Minibinder design against an HTH marR-type domain protein from Paenibacillaceae

The target was an HTH marR-type domain-containing protein from Paenibacillaceae, a member of a family best known for DNA-binding transcription regulators. Every structure and every binding outcome described here was computed by a model, and none was measured in a laboratory.

Target sequence: MKLDKREQLSNMVARQMMTLVANYAKILDNDLTGPQYYVLQTLAYEGQQTSSYFANALNVTLSAVTNLSNKLVSKGYIERVASSEDRRQVYLKITEQGREVEARMIAKYRELNEGLWSDFSDQEMDVLIASYEKMIEHLQLKIGRSNEDSQTND

The binder was a helical minibinder of 86 residues.

Starting design: PSIFREAFSPDNKAATFFLFQGVQFLIALLSYLRSRPRTPAQEELLREFEEIQEEFLEILEDMIEQTDDEDNREFLERMRDDLRRV

Folding the sequences together gives this model.
């Protein structure tokens, strides 16, 4: 009979996810709402995006995205940039002040994560890194694969 | 008081970012566990996460009631409805 390591690990990952979510929530600055932070972080990492992009990503109405983006603009964290040729496309772009806010958030995450790892040896860390790389690759292949396996079998 | 009640208090409006991720994970996990036969350990996990689901629904209702930010309210209401539906 197996030792149930697969089941044990799966259950531990589920519990870890919920615990991390709670701990990360406790270290956030109370300057922005969650949707506002999501918009800011996405613009910092992915570059400019449309309001429709965020409506789909957040599963809210375009009106809700327009309202929260107005608040970010008024705080000086983002700006609106018109497309050069497609005037139906208004892009949101992060400002330098917005990048400073996002950088402070990243620094807080880094501090929390450092504390998490402080009791691990280098060898334990190497094993964890290799294990997470395998898991992330597997999950990305499952999510990223569509029906492109239409290869003809010889 | 649970760690979730401390983390997701109505006074912490930025917490909704992680609340959303927690709700999405809850929906995925509950959908998976409920859709197939379970081992005894998975039955216990399901019961544990059903208790967390109930707690998240209570947290969401409190935040919906207390927020005066219309964008945040719409976001919270969508999360509650999706989590309730699973």
């Amino acid at each position: 009979m197996k030792l149930d390591k697969r089941e044990q690990l799966s259950n531990m990952v589920a519990r870890q996810m919920m615990t991390l979510v709670a701990n990360y929530a406790k270290i956030l600055d109370n300057d922005l709402t969650g949707p506002q932070y999501y918009v800011l972080q996405t613009l910092a990492y992915e570059g400019q995006q449309t309001s429709s992009y965020f409506a789909n990503a957040l599963n809210v109405t375009l009106s809700a995205v327009t309202n929260l983006s107005n608040k970010l603009v008024s705080k000086g964290y983002i700006e609106r940039v018109a497309s050069s040729e497609d005037r139906r496309q208004v892009y949101l772009k992060i400002t330098e002040q917005g990048r400073e806010v996002e950088a402070r958030m990243i620094a807080k995450y880094r501090e929390l994560n450092e504390g998490l790892w402080s009791d691990f040896s280098d060898q334990e860390m190497d094993v964890l890194i290799a294990s997470y790389e395998k898991m992330i690759e597997h999950l990305q292949l499952k999510i990223g694969r569509s029906n492109e396996d239409s290869q003809t079998n010889d | 008081p649970s760690i979730f009640r401390e983390a997701f208090s109505p006074d912490n409006k930025a917490a909704t970012f992680f609340l959303f991720q927690g709700v999405q994970f809850l929906i995925a996990l509950l959908s998976y566990l409920r859709s197939r036969p379970r081992t005894p350990a998975q039955e216990e996990l399901l019961r544990e996460f059903e208790e967390i689901q109930e707690e998240f629904l209570e947290i969401l209702e409190d935040m919906i009631e207390q927020t005066d930010d219309e964008d945040n309210r719409e976001f919270l209401e969508r999360m509650r409805d999706d989590l309730r539906r699973v």

The starting design sat across several target helices and the loop between L28 and T33. Binder helix 1 placed I3, F4 and A7 near T19, M18 and A22, with E6 in a salt bridge to K26. Helix 2 made the broadest contact. Its F18 packed among V21, Y24, A25, L28 and Y109, F17 lay on G34, Y37 and Y38, and the backbone at K13 and A14 bonded to the target's loop. On helix 3, L45 and F49 met N11, A14, R15 and M18, while E48 paired with R15. The loop before helix 4, and helix 4 itself, brought D69 and D71 to K71 and F75 to P35 and L58. In each mutant below, the swaps were made on the parent sequence, meaning the best design so far by prediction.

1. The first mutant combined K13R, F18Y, F49A and E74L. Its predicted target affinity was lower than that of the parent sequence, which was kept. K13 had bonded through its backbone to N30 and G34 and packed on T33, F18 filled the pocket around Y24 and Y109, F49 lay on A14, R15 and M18, and E74 only grazed V60, T61 and A64. The model gave no dependable pose for the mutant, so its new contacts are unknown. One likely cost was the aromatic ring lost in F49A, though the four swaps cannot be separated.

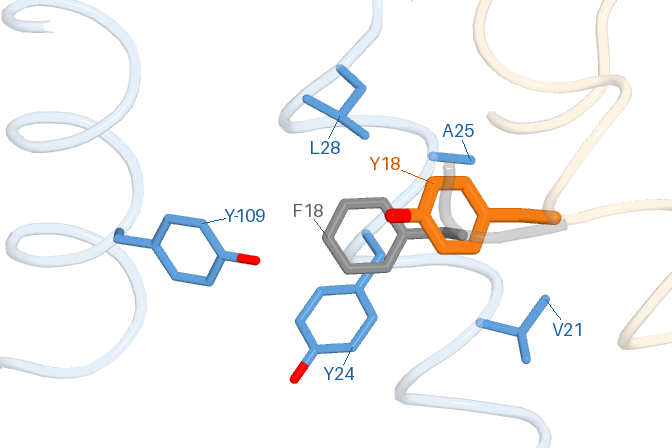
Binder swap F18Y beside target residues V21, Y24, A25, L28 and Y109, with the old side chain in gray, the new one in orange and the target in blue. Here and below, any dashes link polar atoms that lie close in one sampled model; the text counts only contacts that most of the models share.

2. The next mutant carried F4Y, K13P, T16S and L45F. Owing to these swaps, the complex was predicted to strengthen, and the mutant became the parent sequence. Y4 still packed on M18 and A22, and S16 kept the bond to the backbone of G34. P13 kept its packing on T33 and its backbone bond with G34 but lost the one to N30. F45 reached R15 as well as N11, perhaps because its ring offers more surface than leucine. Elsewhere, N12 gained a bond to the backbone of L28 and N72 packed on T33, while I3, A7 and D11 each lost a contact. Credit belongs to the group.

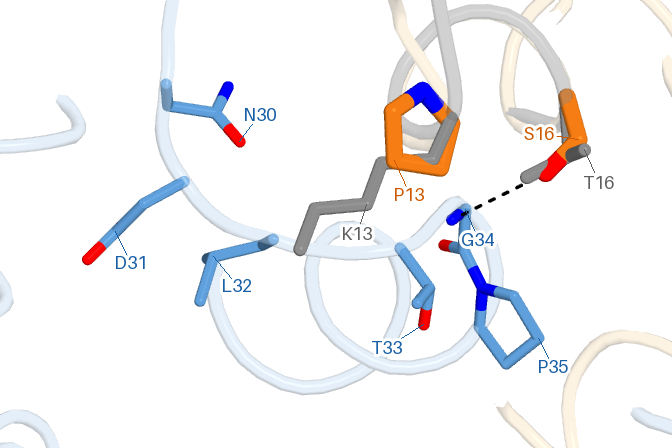
Binder swaps K13P and T16S beside the target loop, including T33 and G34.

3. This mutant joined F18I, Q42N and I52A. Carrying them, the binder was predicted to bind far worse than the parent sequence, which stayed in place. F18 had packed on Y24, A25, L28 and Y109, Q42 had bonded to E7, and I52 had only a light touch on M18. No trustworthy pose came back. Isoleucine is greasy but has no ring, so it may have been a poor partner for the two target tyrosines. The other two swaps also shortened side chains, and their share is unknown.

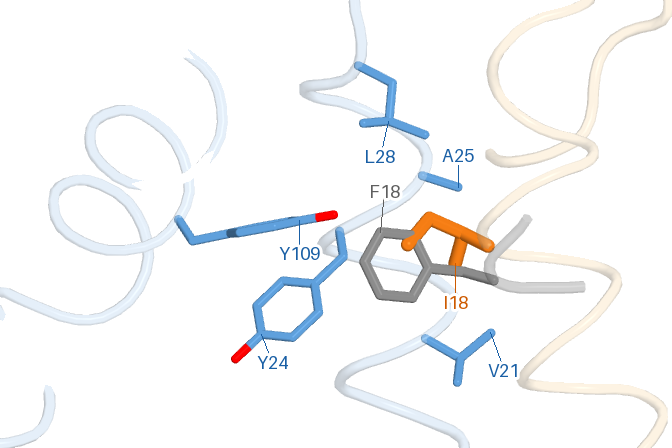
Binder swap F18I beside target residues Y24, A25, L28 and Y109.

4. Here A7F, A15Y and D69Q were examined together. Binding to the target was predicted to be strongly diminished by them, and the parent sequence was unchanged. A7 had packed on A22, A15 had lain lightly against A25 and L28, and D69 had packed on T33 and formed a salt bridge with K71. The model could not place the mutant reliably. The likeliest difficulty was bulk, since two small alanines facing the target became large aromatics, but D69Q also removed a charge that had paired with K71.

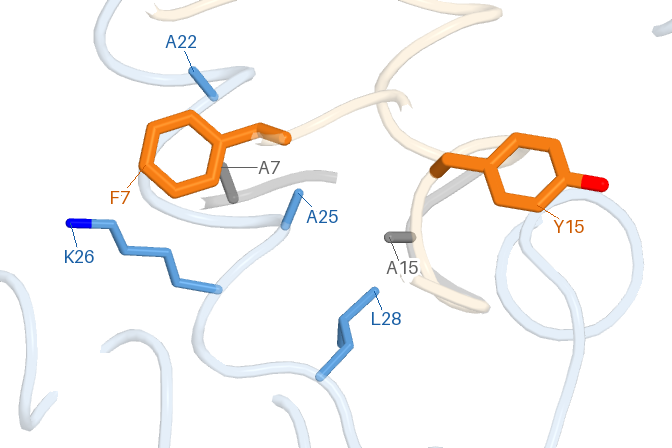
Binder swaps A7F and A15Y beside target residues A22, A25, K26 and L28.

5. The swaps in this mutant were I3D, A14Q, D69H and D71L. Predicted target affinity was far lower than for the parent sequence, which was retained. I3 had packed on T19, A14 had shared a backbone bond with L32, D69 had paired with K71, and D71 had packed on A64. The mutant's pose was too uncertain to read. A plausible loss was the negative charge opposite K71, which histidine does not supply. I3D also put a charge where a greasy side chain had been, so the blame cannot be assigned to one position.

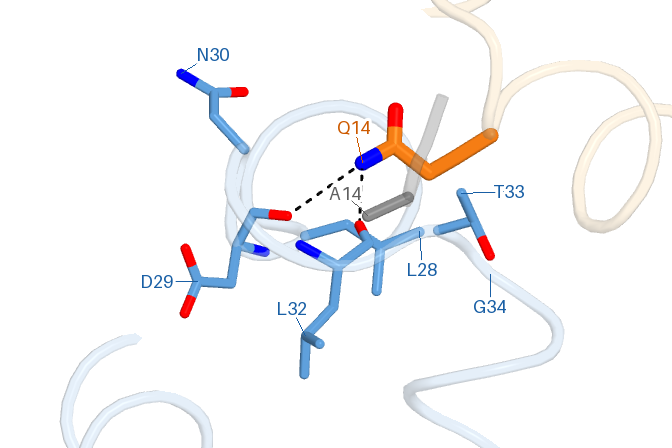
Binder swap A14Q beside target residues including L28, L32 and G34.

6. I3V, P13V, A15I and F18Y were made together. Owing to these swaps, the complex was predicted to weaken greatly, and the parent sequence stood. I3 had rested on T19, P13 on T33 with a backbone bond to G34, A15 lightly on A25 and L28, and F18 in its pocket of Y24, A25, L28 and Y109. The new arrangement could not be modelled with confidence. F18Y adds a polar hydroxyl to a mostly greasy setting, which may have hurt, but three other swaps came with it.

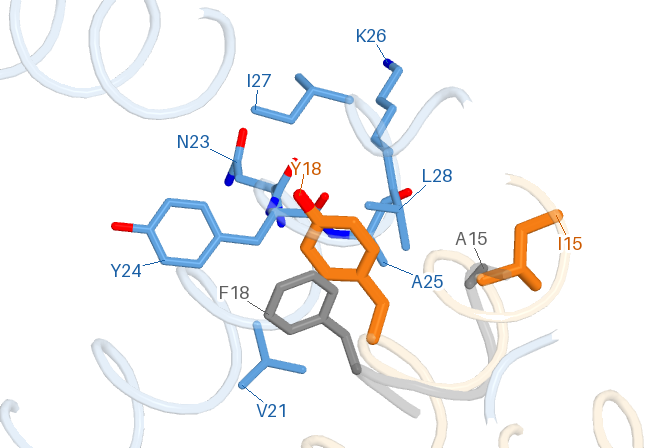
Binder swaps F18Y and A15I, laid onto the earlier design's pose, beside target residues including Y24, A25 and L28.

7. This mutant had two swaps, N12K and N72K. Carrying them, the binder was predicted to bind far worse than the parent sequence, which was not replaced. N12 had bonded to the backbone of L28, and N72 had packed on T33. With no reliable pose, it is unclear what either lysine did. Lysine is longer than asparagine and positively charged, so it may not have fitted these two compact polar contacts. The pair was tested only together.

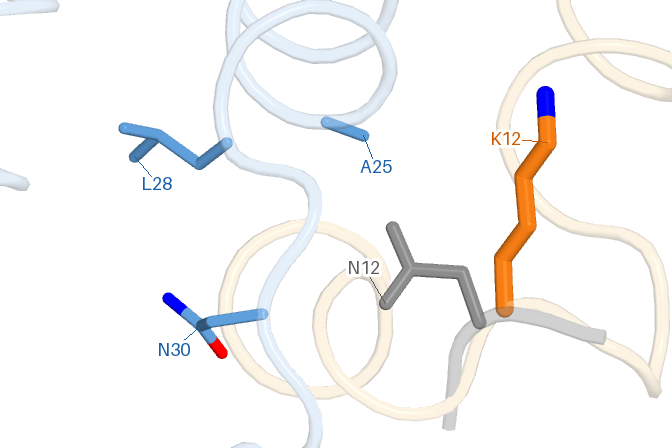
Binder swap N12K beside target residues A25, L28 and N30.

8. Here F17Y and Q24R were examined. Binding to the target was predicted to be enhanced by the pair, and the mutant became the parent sequence. Y17 kept the packing of F17 on G34, Y37 and Y38, and exchanged packing on Q41 for a hydrogen bond to it. R24 came only lightly near A57, where Q24 had touched nothing steadily. F20 now packed on Y38 and L58, and D71 bonded to N67. Tyrosine's hydroxyl probably suited the polar Q41 while its ring preserved the packing, although Q24R was not tested apart.

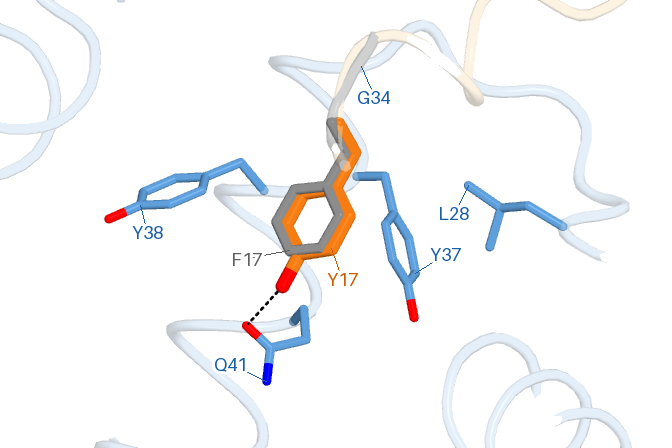
Binder swap F17Y beside target residues G34, Y37, Y38 and Q41.

9. A7L and E74Y made up this mutant. Its predicted target affinity was far lower than that of the parent sequence, which was kept. A7 had packed on A22. E74 had packed on V60 and T61 and bonded to both the side chain and the backbone of T61. No pose could be trusted for the mutant. Replacing the glutamate may have given up those bonds to T61, but the larger leucine beside A22 could equally have contributed.

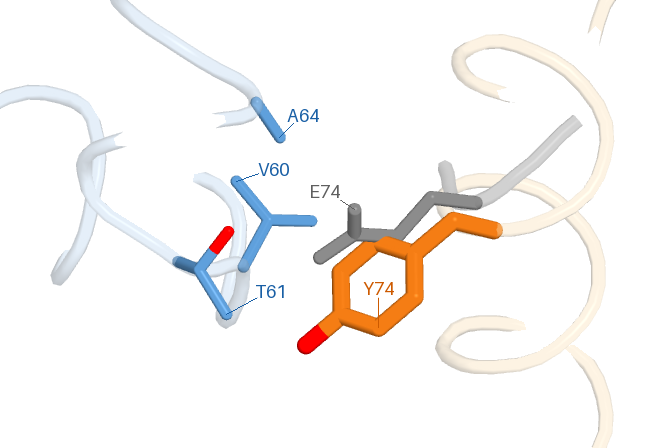
Binder swap E74Y beside target residues V60, T61 and A64.

10. The swaps here were R36S, Q42S and N72H. Owing to them, the complex was predicted to strengthen, and this mutant became the parent sequence. Position 36 touched nothing before or after. S42 lost the bond to E7 and kept only a faint contact with it. H72 packed on P35 as well as T33, plausibly because its ring is larger than asparagine's side chain. Y17 regained packing on Q41 and E48 added packing on R15, while F8 let go of V21 and D69 of T33. The three swaps share the result.

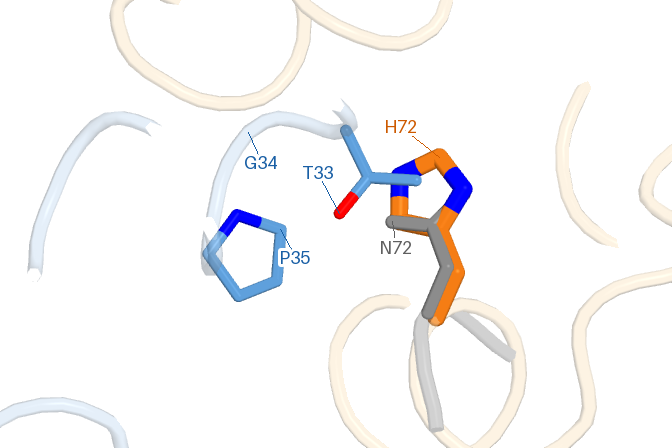
Binder swap N72H beside target residues T33, G34 and P35.

11. This mutant carried S2G, I52T and D62R. With them, the binder was predicted to bind worse than the parent sequence, which remained. Positions 2 and 62 had no steady contact with the target before or after, and residue 52 kept its slight touch on M18. The changes came elsewhere. F8 gained V21 and A22, but I3 lost T19 and F20 lost both Y38 and L58. Losing greasy and aromatic packing would fit the weaker prediction, but the contacts do not show which swap caused it.

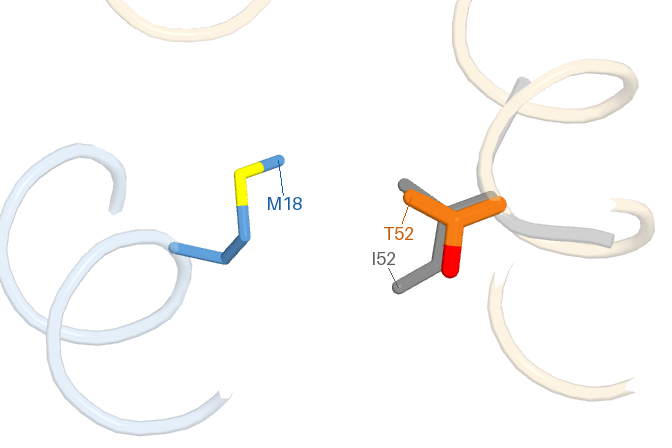
Binder swap I52T beside target residue M18.

12. Here E54R and D81E were examined. Binding to the target was predicted to be essentially unaffected by them, and the parent sequence was left as it was. Neither position had a steady contact with the target in either version. E54R reversed a charge, while D81E kept one and only lengthened the side chain. Distance from the target probably explains why so little changed.

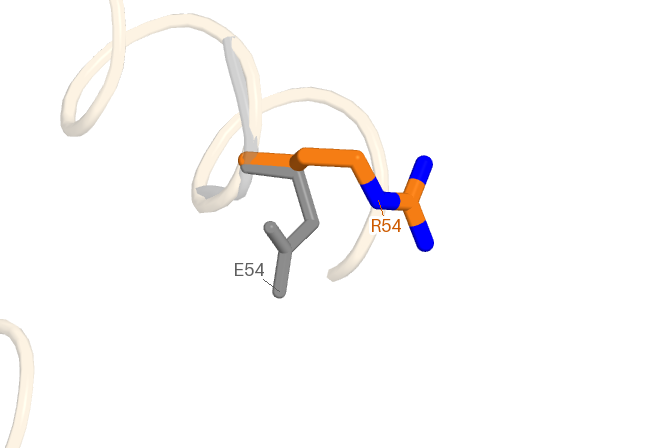
Binder swap E54R, with no target residue close enough to be drawn.

13. R47E, I52T and Q66H were combined in this mutant. Predicted target affinity was lower than for the parent sequence, which stayed. Residues 47 and 66 made no steady contact before or after, and T52 touched M18 as lightly as I52 had. Even so, F20 lost Y38, F45 lost R15 and F49 lost M18. Reduced aromatic packing could account for the drop, but nothing in the contacts explains how these swaps brought it about.

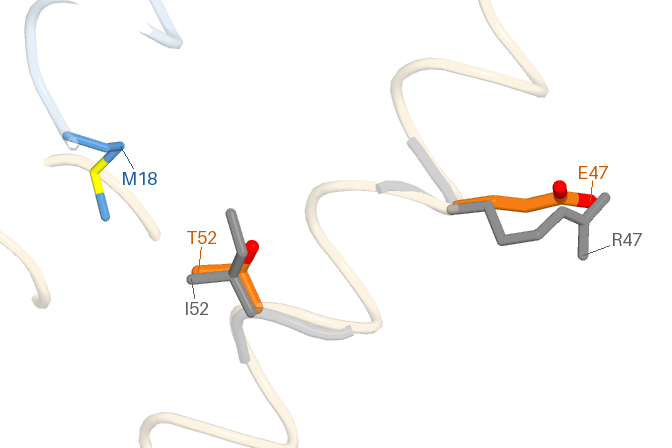
Binder swaps I52T and R47E, with target residue M18.

14. This mutant held F20L, G22D, F45M and F75L. Owing to these swaps, the complex was predicted to weaken greatly, and the parent sequence was retained. F20 had packed on Y38 and L58, F45 on N11 and R15, and F75 on P35, L58 and V60, while G22 sat lightly by M18 and V21. The model offered no firm pose. Three aromatic rings were lost at once, which is the simplest explanation, though G22D also brought a charge close to greasy target residues.

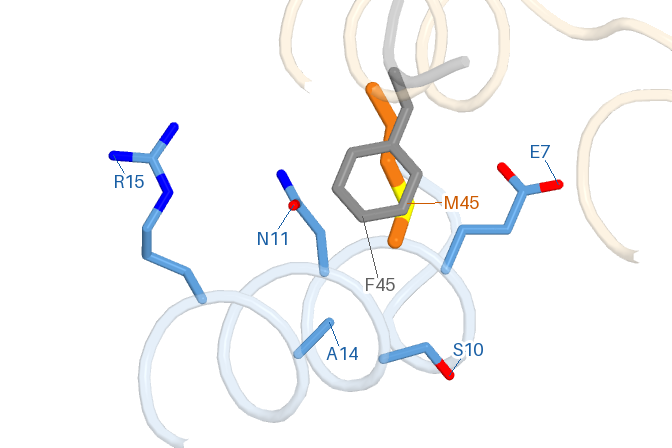
Binder swap F45M beside target residues including N11, A14 and R15.

15. E6H, P13S and S16N came together here. Carrying them, the binder was predicted to bind far worse than the parent sequence, which was unchanged. E6 had formed a salt bridge with K26, P13 had packed on T33 and shared a backbone bond with G34, and S16 had bonded to the backbone of G34. The mutant's pose was unresolved. Histidine cannot offer K26 a negative charge, so that pairing was probably lost, but the two changes near G34 may have mattered as much.

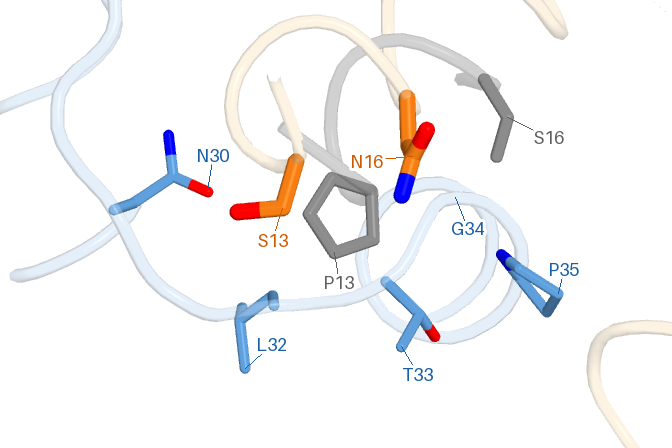
Binder swaps P13S and S16N beside target residues including T33, G34 and P35.

16. Here E6W, R24E and F49Y were examined. Binding to the target was predicted to be strongly diminished by them, and the parent sequence held. W6 packed on K26 but could not form the salt bridge that E6 had made. E24 lost the slight contact with A57. Y49 only skimmed N11, A14, R15 and M18, where F49 had packed firmly on the last three. F8 gained A22, but Y17 lost its packing on Q41, and F20 lost Y38 and L58. The missing charge pair with K26 was one likely cost among several.

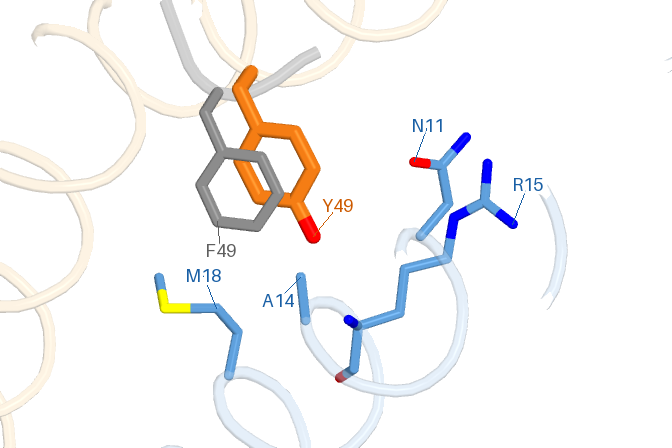
Binder swap F49Y beside target residues N11, A14, R15 and M18.

17. This mutant combined F20V, F45N and D69Y. Its predicted target affinity was far lower than that of the parent sequence, which was not replaced. V20 made no steady contact, where F20 had packed on Y38 and L58. N45 bonded to N11 but no longer reached R15, and Y69 packed on T33 but gave up the salt bridge to K71. F8, L29 and E48 each gained a contact, while F49 lost M18 and D71 lost N67. The smaller, ringless valine probably could not span the gap that F20 had filled, though all three swaps may have contributed.

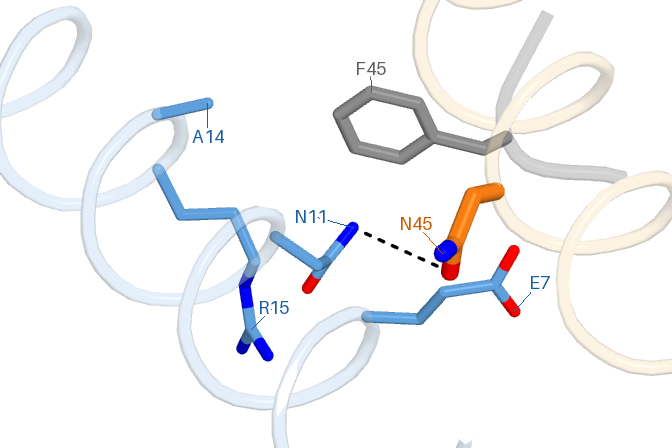
Binder swap F45N beside target residues E7, N11, A14 and R15.

The best design overall was the mutant from paragraph 10, predicted to bind far better than the starting design. It carried F4Y, K13P, T16S, F17Y, Q24R, R36S, Q42S, L45F and N72H.

Final design: PSIYREAFSPDNPAASYFLFQGVRFLIALLSYLRSSPRTPASEEFLREFEEIQEEFLEILEDMIEQTDDEDHREFLERMRDDLRRV

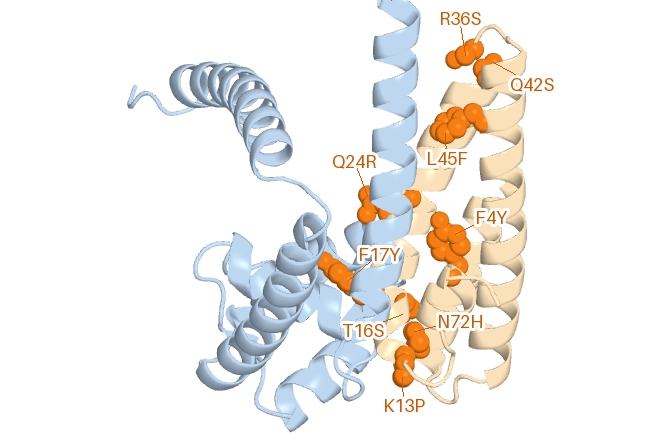
The whole final complex, with the target in pale blue, the binder in pale orange and the side chains that differ from the start as orange spheres.

What this target wants from a binder, as far as the predictions go, is an aromatic core framed by well-placed charges. Every mutant changed several residues, so these lessons rest on patterns and not on isolated swaps.

The predictions favor phenylalanine at binder positions 18, 20, 45, 49 and 75. F18 serves the pocket of Y24, A25, L28 and Y109, and neither tyrosine nor isoleucine appeared there in a successful mutant. F20 and F75 meet at L58, and F45 and F49 cover N11, A14, R15 and M18. Tyrosine looks best at 17, where it can both pack on Y37 and Y38 and bond to Q41.

Acidic side chains suit four places: E6 for K26, E48 for R15, D69 for K71 and E74 for T61. Replacements at 6, 69 and 74 always came in mutants predicted to be weaker, while E48 was never varied. Near the target's loop, P13 and S16 appeared in a favored group, and the alternatives tried later did not. H72 fits T33 and P35, whereas lysine there came with a much weaker prediction.

The predictions advise against bulk at A7 and A15, which sit close to A22, A25 and L28, and against giving up N12, which bonds to the backbone of L28. Positions such as 54 and 81, away from the target, look free to change. Lack of contact is no guarantee, however, since some mutants altered mostly at distant positions were still predicted to bind worse.